Q: What is the target, and where does the binder sit?

A: It is a bacterial nucleotidyltransferase domain protein, or possibly one domain of it. The binder, a nanobody, covers part of an N-terminal helix, a strand, and the loop and helix following that strand. Every structure and outcome here is computed; nothing comes from binding measurements.

Q: The target sequence is: MDKTGILLSGIGKVLDSHGNIEFAYLFGSYADGNAFPASDIDIAVYLSSGPAGLNDELVLHTMLSRELKCNNVDLIMINNTRNIILLEDIIKNGKVIYDKNSPLREQFELKVFHSAIDFKFQRKVFAGR

The starting nanobody is: EVQLVESGGGTVQPGGSLRLSCEVSGTGFRINFMGWDRQAPGKQRELVATISNFGRPNYADSVKGRFAISRDKDKNTVYLEMNNLKPEDTAVYYCDVRVVRDGEVGLTRSWGQGTQVTVSS

Predicted complex (target, then binder):
């Protein structure tokens, strides 16, 4: 198993043992193949229930940092994220690395794409294109 | 390529039982999740149950306590035991796996043609 395979296995192990993760993405330089050792490990997760609290993020980040033996994990709880352009980028350019509930993930992705189209259209109309 | 062979569907009366199975074969990938989705006429496909490569089961609320998922790692086979079946369980059931292909980072989804389960009085 190569270095990337070890990383992904470690992430998957943590997410599975957490028990409350529906799906997750790797994005940024590690997903693009442009990572170097100091690069942030960018991970987006979707929780099973409710809005994510600060404690949920801290617990998961600690679990990931411990398993991966590093402190350069950048974790996003996409249940809470309102930046539709960032969400679209994660979905389009990231890689699915955990997928407990594919129907839910696909439904979420469709909602994000529709919202991103609507947001971009409204911005063009406002600017008087 | 990922190959899926589903079996075990059919027609039963309410309160009856069925056992679905799905054997996964092929080369060039590793299995990450195995499970079952279902789709009733006019409804969206929904999760029924999954089991991770660590053996942890997960169920939709509507089937908890009535359905049981298991896997046989030696045969790459996933089973769904369905007990106390109800008319609302009537749907096409899809074996649904997530794999990582050799040399790739992300998971991809593969599913079968589906098997009909009909619960009618």
């Amino acid at each position: 198993m190569d270095k990337t395979g070890i990383l992904l296995s470690g992430i998957g192990k943590v997410l599975d043992s957490h028990g409350n993760i529906e799906f997750a993405y790797l994005f940024g330089s590690y997903a693009d193949g442009n990572a170097f050792p100091a690069s942030d490990i960018d991970i987006a997760v979707y929780l099973s229930s409710g809005p994510a609290g600060l404690n949920d993020e801290l617990v998961l980040h600690t679990m990931l940092s411990r398993e991966l033996k590093c402190n350069n994990v950048d974790l996003i709880m996409i249940n809470n994220t309102r930046n539709i352009i960032l969400l679209e980028d994660i979905i389009k350019n990231g890689k699915v690395i955990y997928d407990k509930n594919s129907p839910l993930r696909e439904q979420f992705e469709l909602k994000v794409f529709h919202s991103a189209i609507d947001f971009k259209f409204q911005r063009k109309v406002f600017a008087g294109r | 390529e990922v190959q899926l062979v589903e079996s075990g569907g059919g027609t039963v009366q309410p309160g009856g039982s069925l056992r679905l199975s799905c054997e996964v074969s092929g080369t060039g990938f590793r299995i990450n999740f195995m499970g079952w989705d279902r789709q009733a006429p006019g409804k969206q496909r929904e999760l029924v149950a999954t089991i991770s490569n660590f053996g942890r089961p997960n169920y939709a609320d509507s089937v908890k306590g009535r359905f049981a998922i298991s896997r046989d790692k030696d045969k790459n086979t996933v089973y769904l035991e369905m007990n106390n079946l109800k008319p609302e369980d009537t749907a096409v059931y899809y074996c649904d796996v997530r794999v990582v292909r050799d040399g790739e980072v992300g998971l991809t989804r593969s599913w079968g043609q589906g098997t009909q389960v009909t619960v009618s009085s």

How are variants compared?

A: Each is judged against the template, the best design so far. Edits are always in the nanobody, numbered sequentially rather than by an antibody scheme.

Q: What about asparagine in place of both Ser52 in CDR2 and Arg109 in CDR3?

A: Predicted affinity is far lower. Ser52 hydrogen-bonds to target Asp16, and Arg109 forms a salt bridge with target Glu106, which uncharged asparagine cannot do. No reliable pose emerges, so new contacts are unknown.

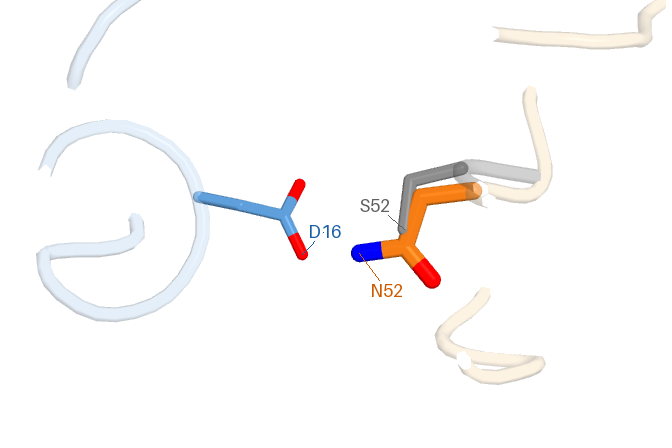
Asparagine in place of Ser52, overlaid on the template's pose near target Asp16, with the old side chain gray, the new orange and target residues blue. Dashes in these pictures mark polar contacts in a single prediction; the text follows the consensus of the predictions, so the two can differ.

Q: Histidine in place of Asp96 and serine in place of Arg109, both in CDR3?

A: The variant is predicted to bind far more weakly. Asp96 only grazes target Ser102. Losing Arg109's charge may matter, though neither edit is isolated.

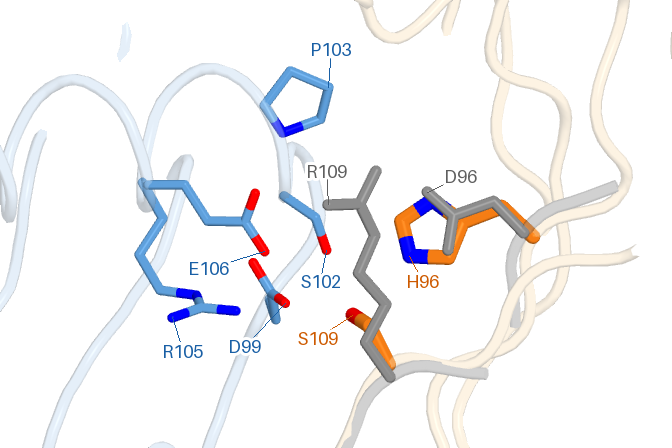
Serine at 109 and histidine at 96, overlaid near target Ser102 and Glu106.

Q: Tryptophan in place of Asn58 in CDR2, and tyrosine in place of Arg98 in CDR3?

A: This is a much poorer predicted binder. Asn58 rests against target Lys100. Arg98 pairs with target Asp99 and hydrogen-bonds to Ser102 and the loop backbone, a network tyrosine probably cannot reproduce.

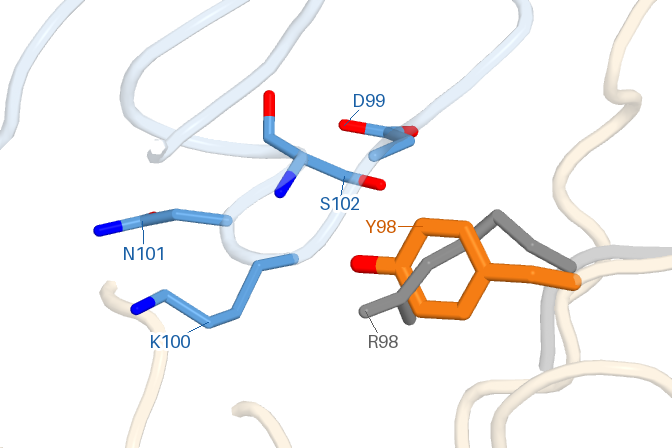
Tyrosine at 98, overlaid near target Asp99 to Ser102.

Q: Within CDR2, isoleucine in place of Phe54 and glutamine in place of Asn58?

A: The pair is predicted to be strongly deleterious. Phe54 lies against target Gly12, Lys13 and Asp16. A flat ring may suit the helix surface at glycine better than a branched chain, but glutamine could also contribute.

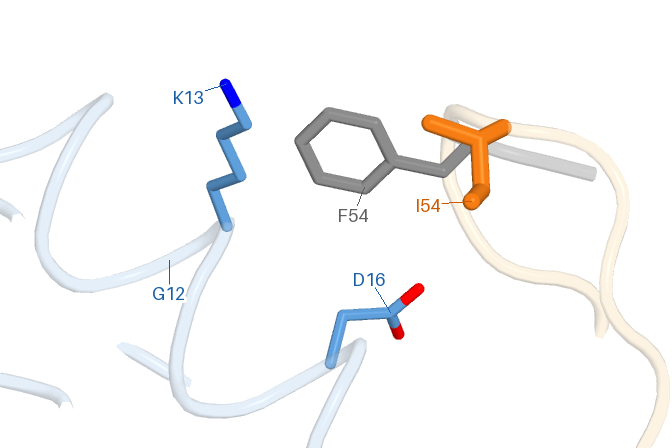
Isoleucine at 54, overlaid near target Gly12, Lys13 and Asp16.

Q: Proline in place of Ser52, with tryptophan in place of Phe54?

A: Predicted affinity is again much lower. Proline cannot donate serine's hydrogen bond to target Asp16, and tryptophan may crowd the helix.

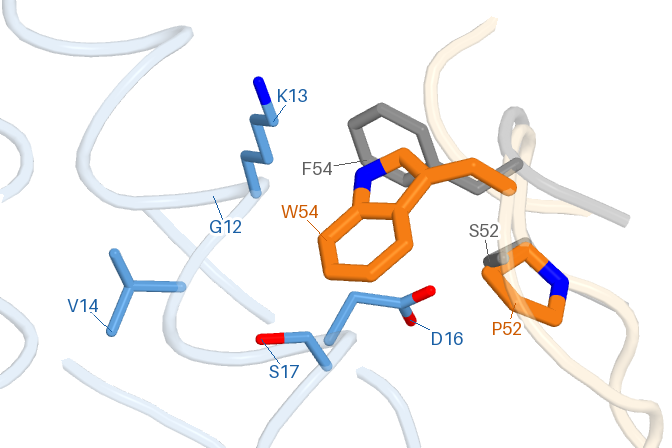
Proline at 52 and tryptophan at 54, overlaid near target Gly12, Lys13 and Asp16.

Q: Glycine in place of Phe33 in CDR1?

A: On its own, this is predicted to be highly deleterious. The ring covers target Tyr98, Asp99 and Lys100, and removing it presumably leaves a central gap.

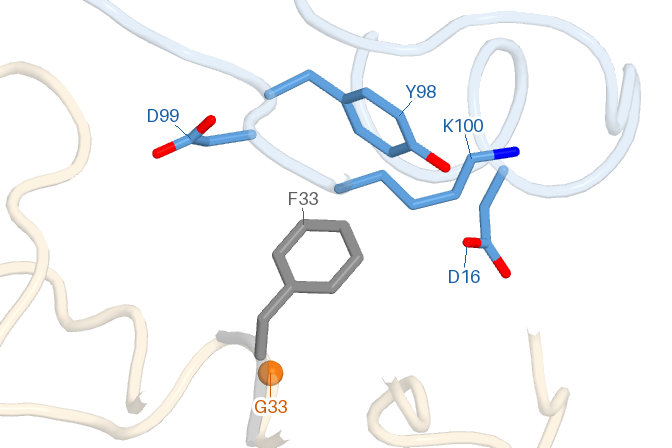
Glycine at 33, overlaid near target Tyr98, Asp99 and Lys100.

Q: Lysine in place of Arg56 in CDR2, and threonine in place of Leu107 in CDR3?

A: The variant is predicted to bind more weakly. Lysine preserves arginine's contacts with target Asp16. Threonine keeps the backbone hydrogen bond to target Val96, but packs only against Ile97, whereas leucine spans Val96 to Asp99. Binder Arg98 also loses its salt bridge. Reduced packing is a plausible cause.

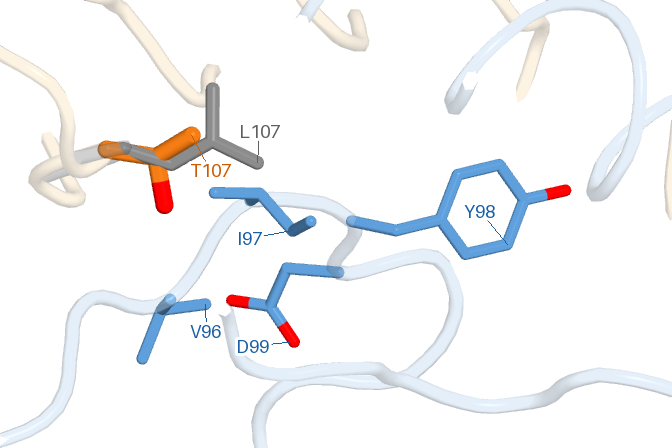
Threonine at 107 beside target Val96 to Asp99.

Q: Phenylalanine in place of Ser52, and isoleucine in place of Gly106 in CDR3?

A: Together they give a far poorer predicted binder, with no dependable pose. Phenylalanine lacks the hydroxyl that bonds to target Asp16, and isoleucine adds bulk where glycine brushes target Lys95 and Val96.

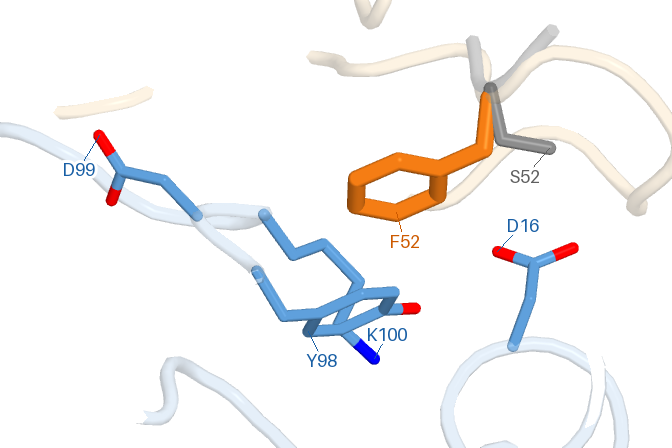
Phenylalanine at 52, overlaid near target Asp16 and Tyr98 to Lys100.

Q: Aspartate in place of Arg98?

A: Predicted affinity is drastically lower. A negative charge replaces the positive partner of target Asp99, probably turning attraction into repulsion.

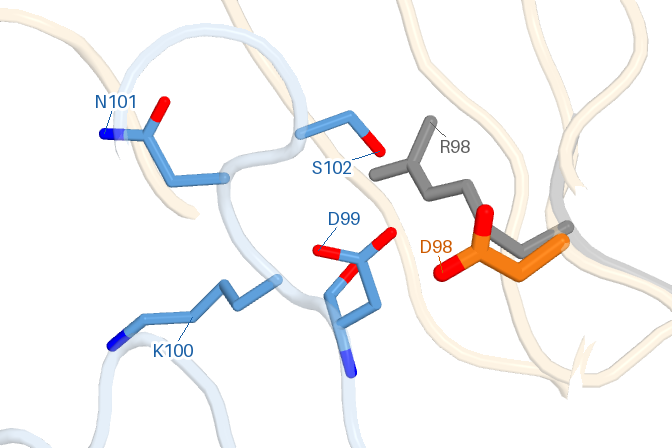
Aspartate at 98, overlaid near target Asp99 to Ser102.

Q: In CDR3, phenylalanine in place of Asp96 and lysine in place of Val105?

A: These edits are predicted to be severely deleterious. Val105 nestles against target Leu8 and Lys95, where another positive charge may be unwelcome. The new ring's role is unresolved.

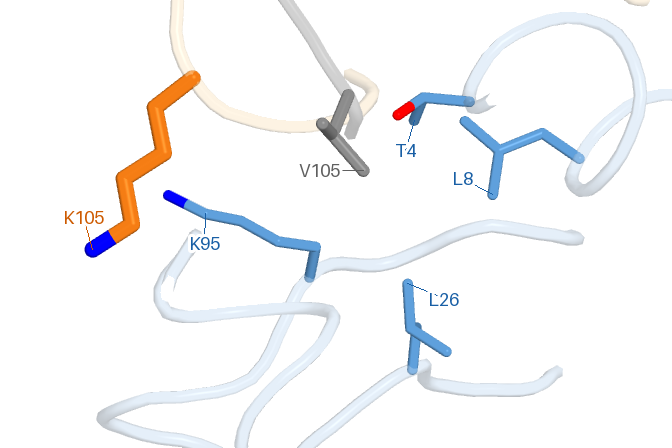
Lysine at 105, overlaid near target Leu8 and Lys95.

Q: Phenylalanine in place of Gly106?

A: This variant is predicted to bind much more weakly. Gly106 adjoins binder Leu107, whose backbone pairs with the target strand, so a bulky side chain may obstruct that approach.

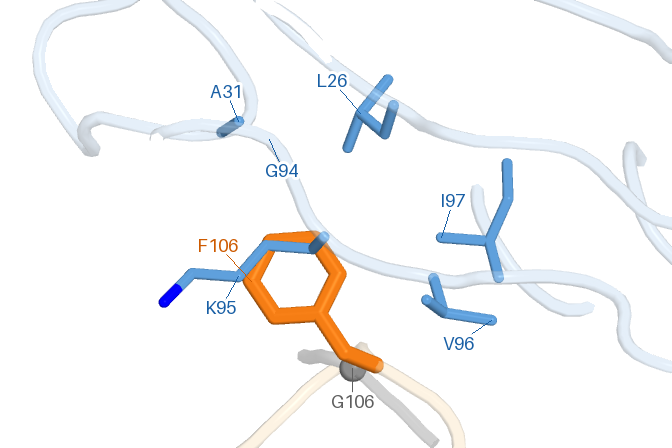
Phenylalanine at 106, overlaid near target Lys95, Val96 and Ile97.

Q: Tyrosine in place of Thr50 in CDR2, and glutamine in place of Arg98?

A: The result is a far poorer predicted binder. Thr50 just reaches target Lys100, and tyrosine may not fit there. Glutamine can hydrogen-bond but offers target Asp99 no charge.

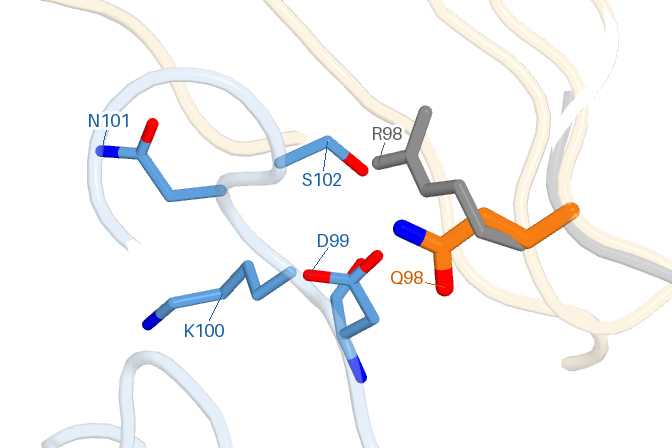
Glutamine at 98, overlaid near target Asp99 to Ser102.

Q: Lysine in place of Thr50, and tryptophan in place of Val105?

A: Predicted affinity is sharply lower. Lysine could repel target Lys100, while tryptophan could overfill the space by target Leu8, though the pose is too uncertain to tell.

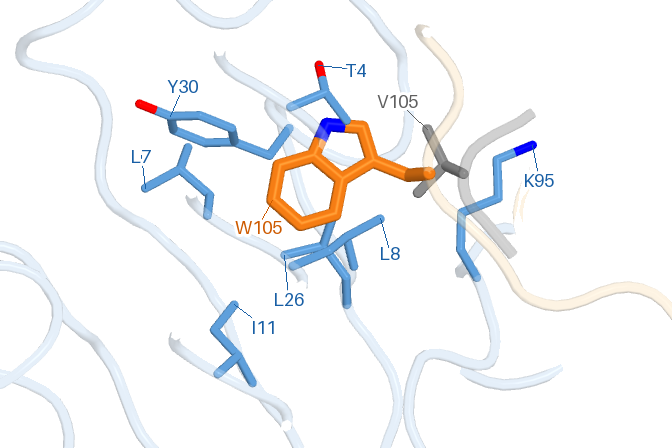
Tryptophan at 105 with target Leu8, Leu26 and Lys95.

Q: Leucine in place of Phe33, and threonine in place of Arg98?

A: The combination is predicted to be strongly deleterious. Both original residues touch target Asp99. Leucine probably covers less surface than the ring, and threonine is short and uncharged.

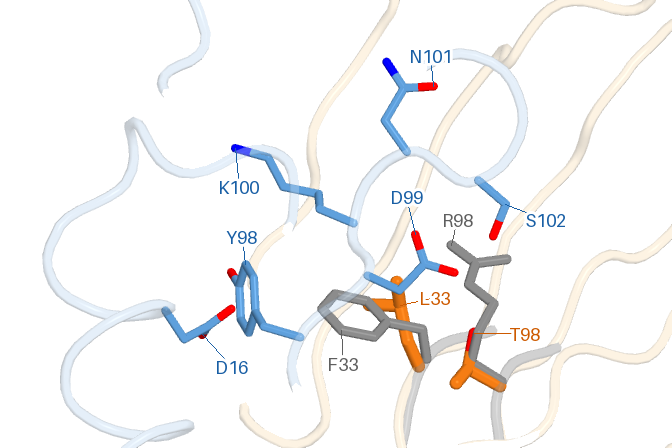
Leucine at 33 and threonine at 98, overlaid near target Tyr98 to Ser102.

Q: Isoleucine in place of Pro57 in CDR2, and lysine in place of Arg98?

A: This variant is predicted to bind more tightly and becomes the template. Lysine retains the positive charge and the hydrogen bonds to target Ser102 and the Asp99 backbone, but loses the salt bridge and the bond to Lys100's backbone. Position 57 makes no lasting contact before or after, though neighboring Arg56 now touches target Gly19. These contacts do not clearly explain the gain.

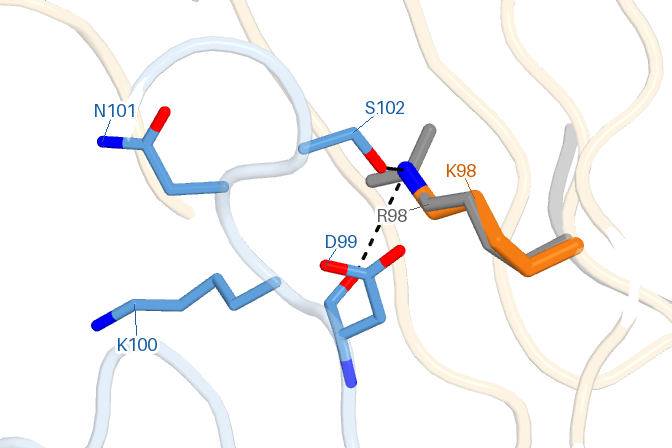
Lysine at 98 beside target Asp99 to Ser102.

Q: Histidine in place of Asn58?

A: The edit is predicted to be beneficial and is carried forward. Histidine still lies against target Lys100 and also reaches Gly19, suggesting that its compact ring spans the two loops better.

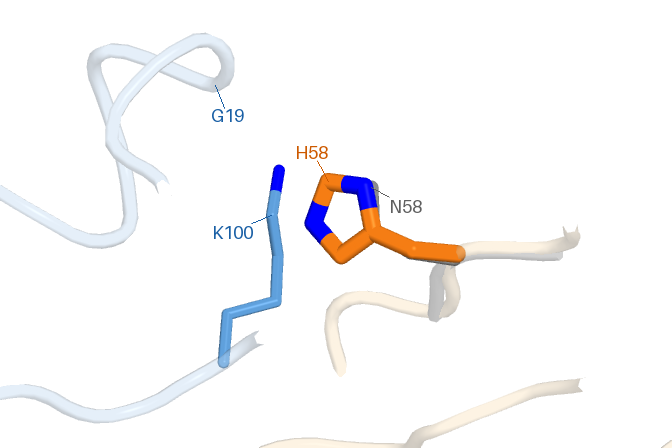
Histidine at 58 with target Gly19 and Lys100.

Q: Isoleucine in place of Asn53 in CDR2, and phenylalanine in place of Val100 in CDR3?

A: Predicted affinity is higher, and both edits join the template. Neither original residue steadily touches the target, nor does Ile53, but Phe100 packs against target Leu8 and Ile97. Binder Lys98 gains a salt bridge to target Asp99, while contacts shift around Arg56 and the framework. Covering the hydrophobic patch probably helps, though the edits are not separated.

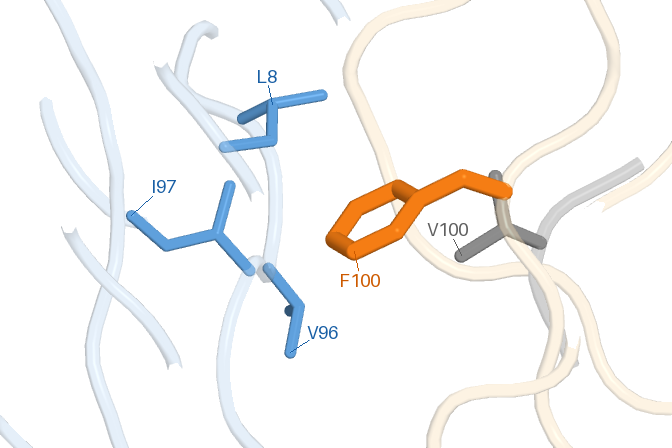
Phenylalanine at 100 beside target Leu8, Val96 and Ile97.

Q: In CDR3, glycine in place of Glu104 and tyrosine in place of Arg109?

A: The pair is predicted to be roughly neutral, so the template stays. Position 104 remains marginal, skimming target Leu8 and now Thr4. Tyrosine trades the salt bridge with target Glu106 for a hydrogen bond to Asp99, and binder Lys98 loses its salt bridge. The new bond may partly compensate.

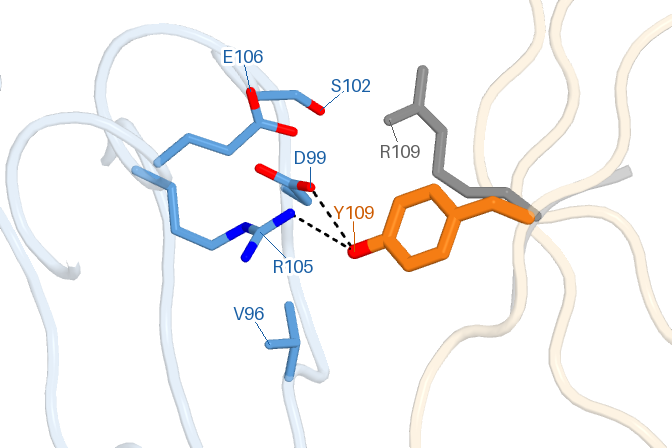
Tyrosine at 109 near target Asp99, Ser102 and Glu106.

Q: Which design is best overall?

A: The one carrying Ile53, Ile57, His58, Lys98 and Phe100, a far better predicted binder than the start, with a confidently modelled interface.

Its sequence is: EVQLVESGGGTVQPGGSLRLSCEVSGTGFRINFMGWDRQAPGKQRELVATISIFGRIHYADSVKGRFAISRDKDKNTVYLEMNNLKPEDTAVYYCDVKVFRDGEVGLTRSWGQGTQVTVSS

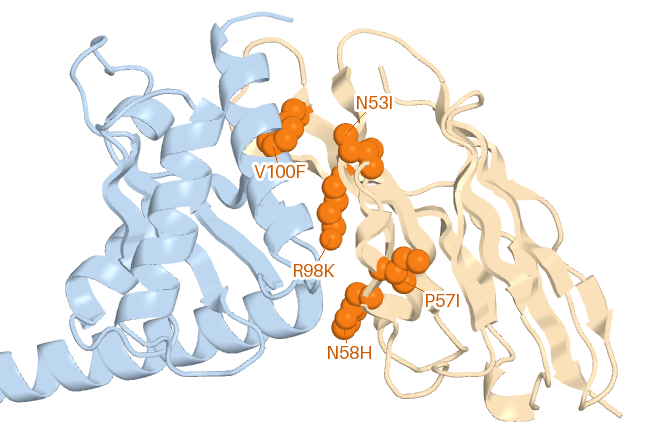
The final complex, target pale blue and binder pale orange, with changed side chains as orange spheres.

Q: What does this target want from a binder?

A: The predictions favor Phe33 over target Tyr98 to Lys100, a long, positive side chain at binder position 98 facing target Asp99, and histidine at 58 against target Lys100. Along the helix, the best design keeps Ser52, Phe54 and Arg56 around target Asp16. In CDR3, hydrophobic Phe100, Val105 and Leu107 cover target Leu8 and the strand, with Leu107 adding a backbone hydrogen bond. Binder Arg109 pairs with target Glu106, although tyrosine appears tolerable in one combination.

The clearest things to avoid are removing the side chain at 33, a negative charge at 98 and bulk at 106. Larger residues at 50, 52 and 105, or a shorter, polar one at 107, also look unfavorable, but that evidence comes only from paired edits.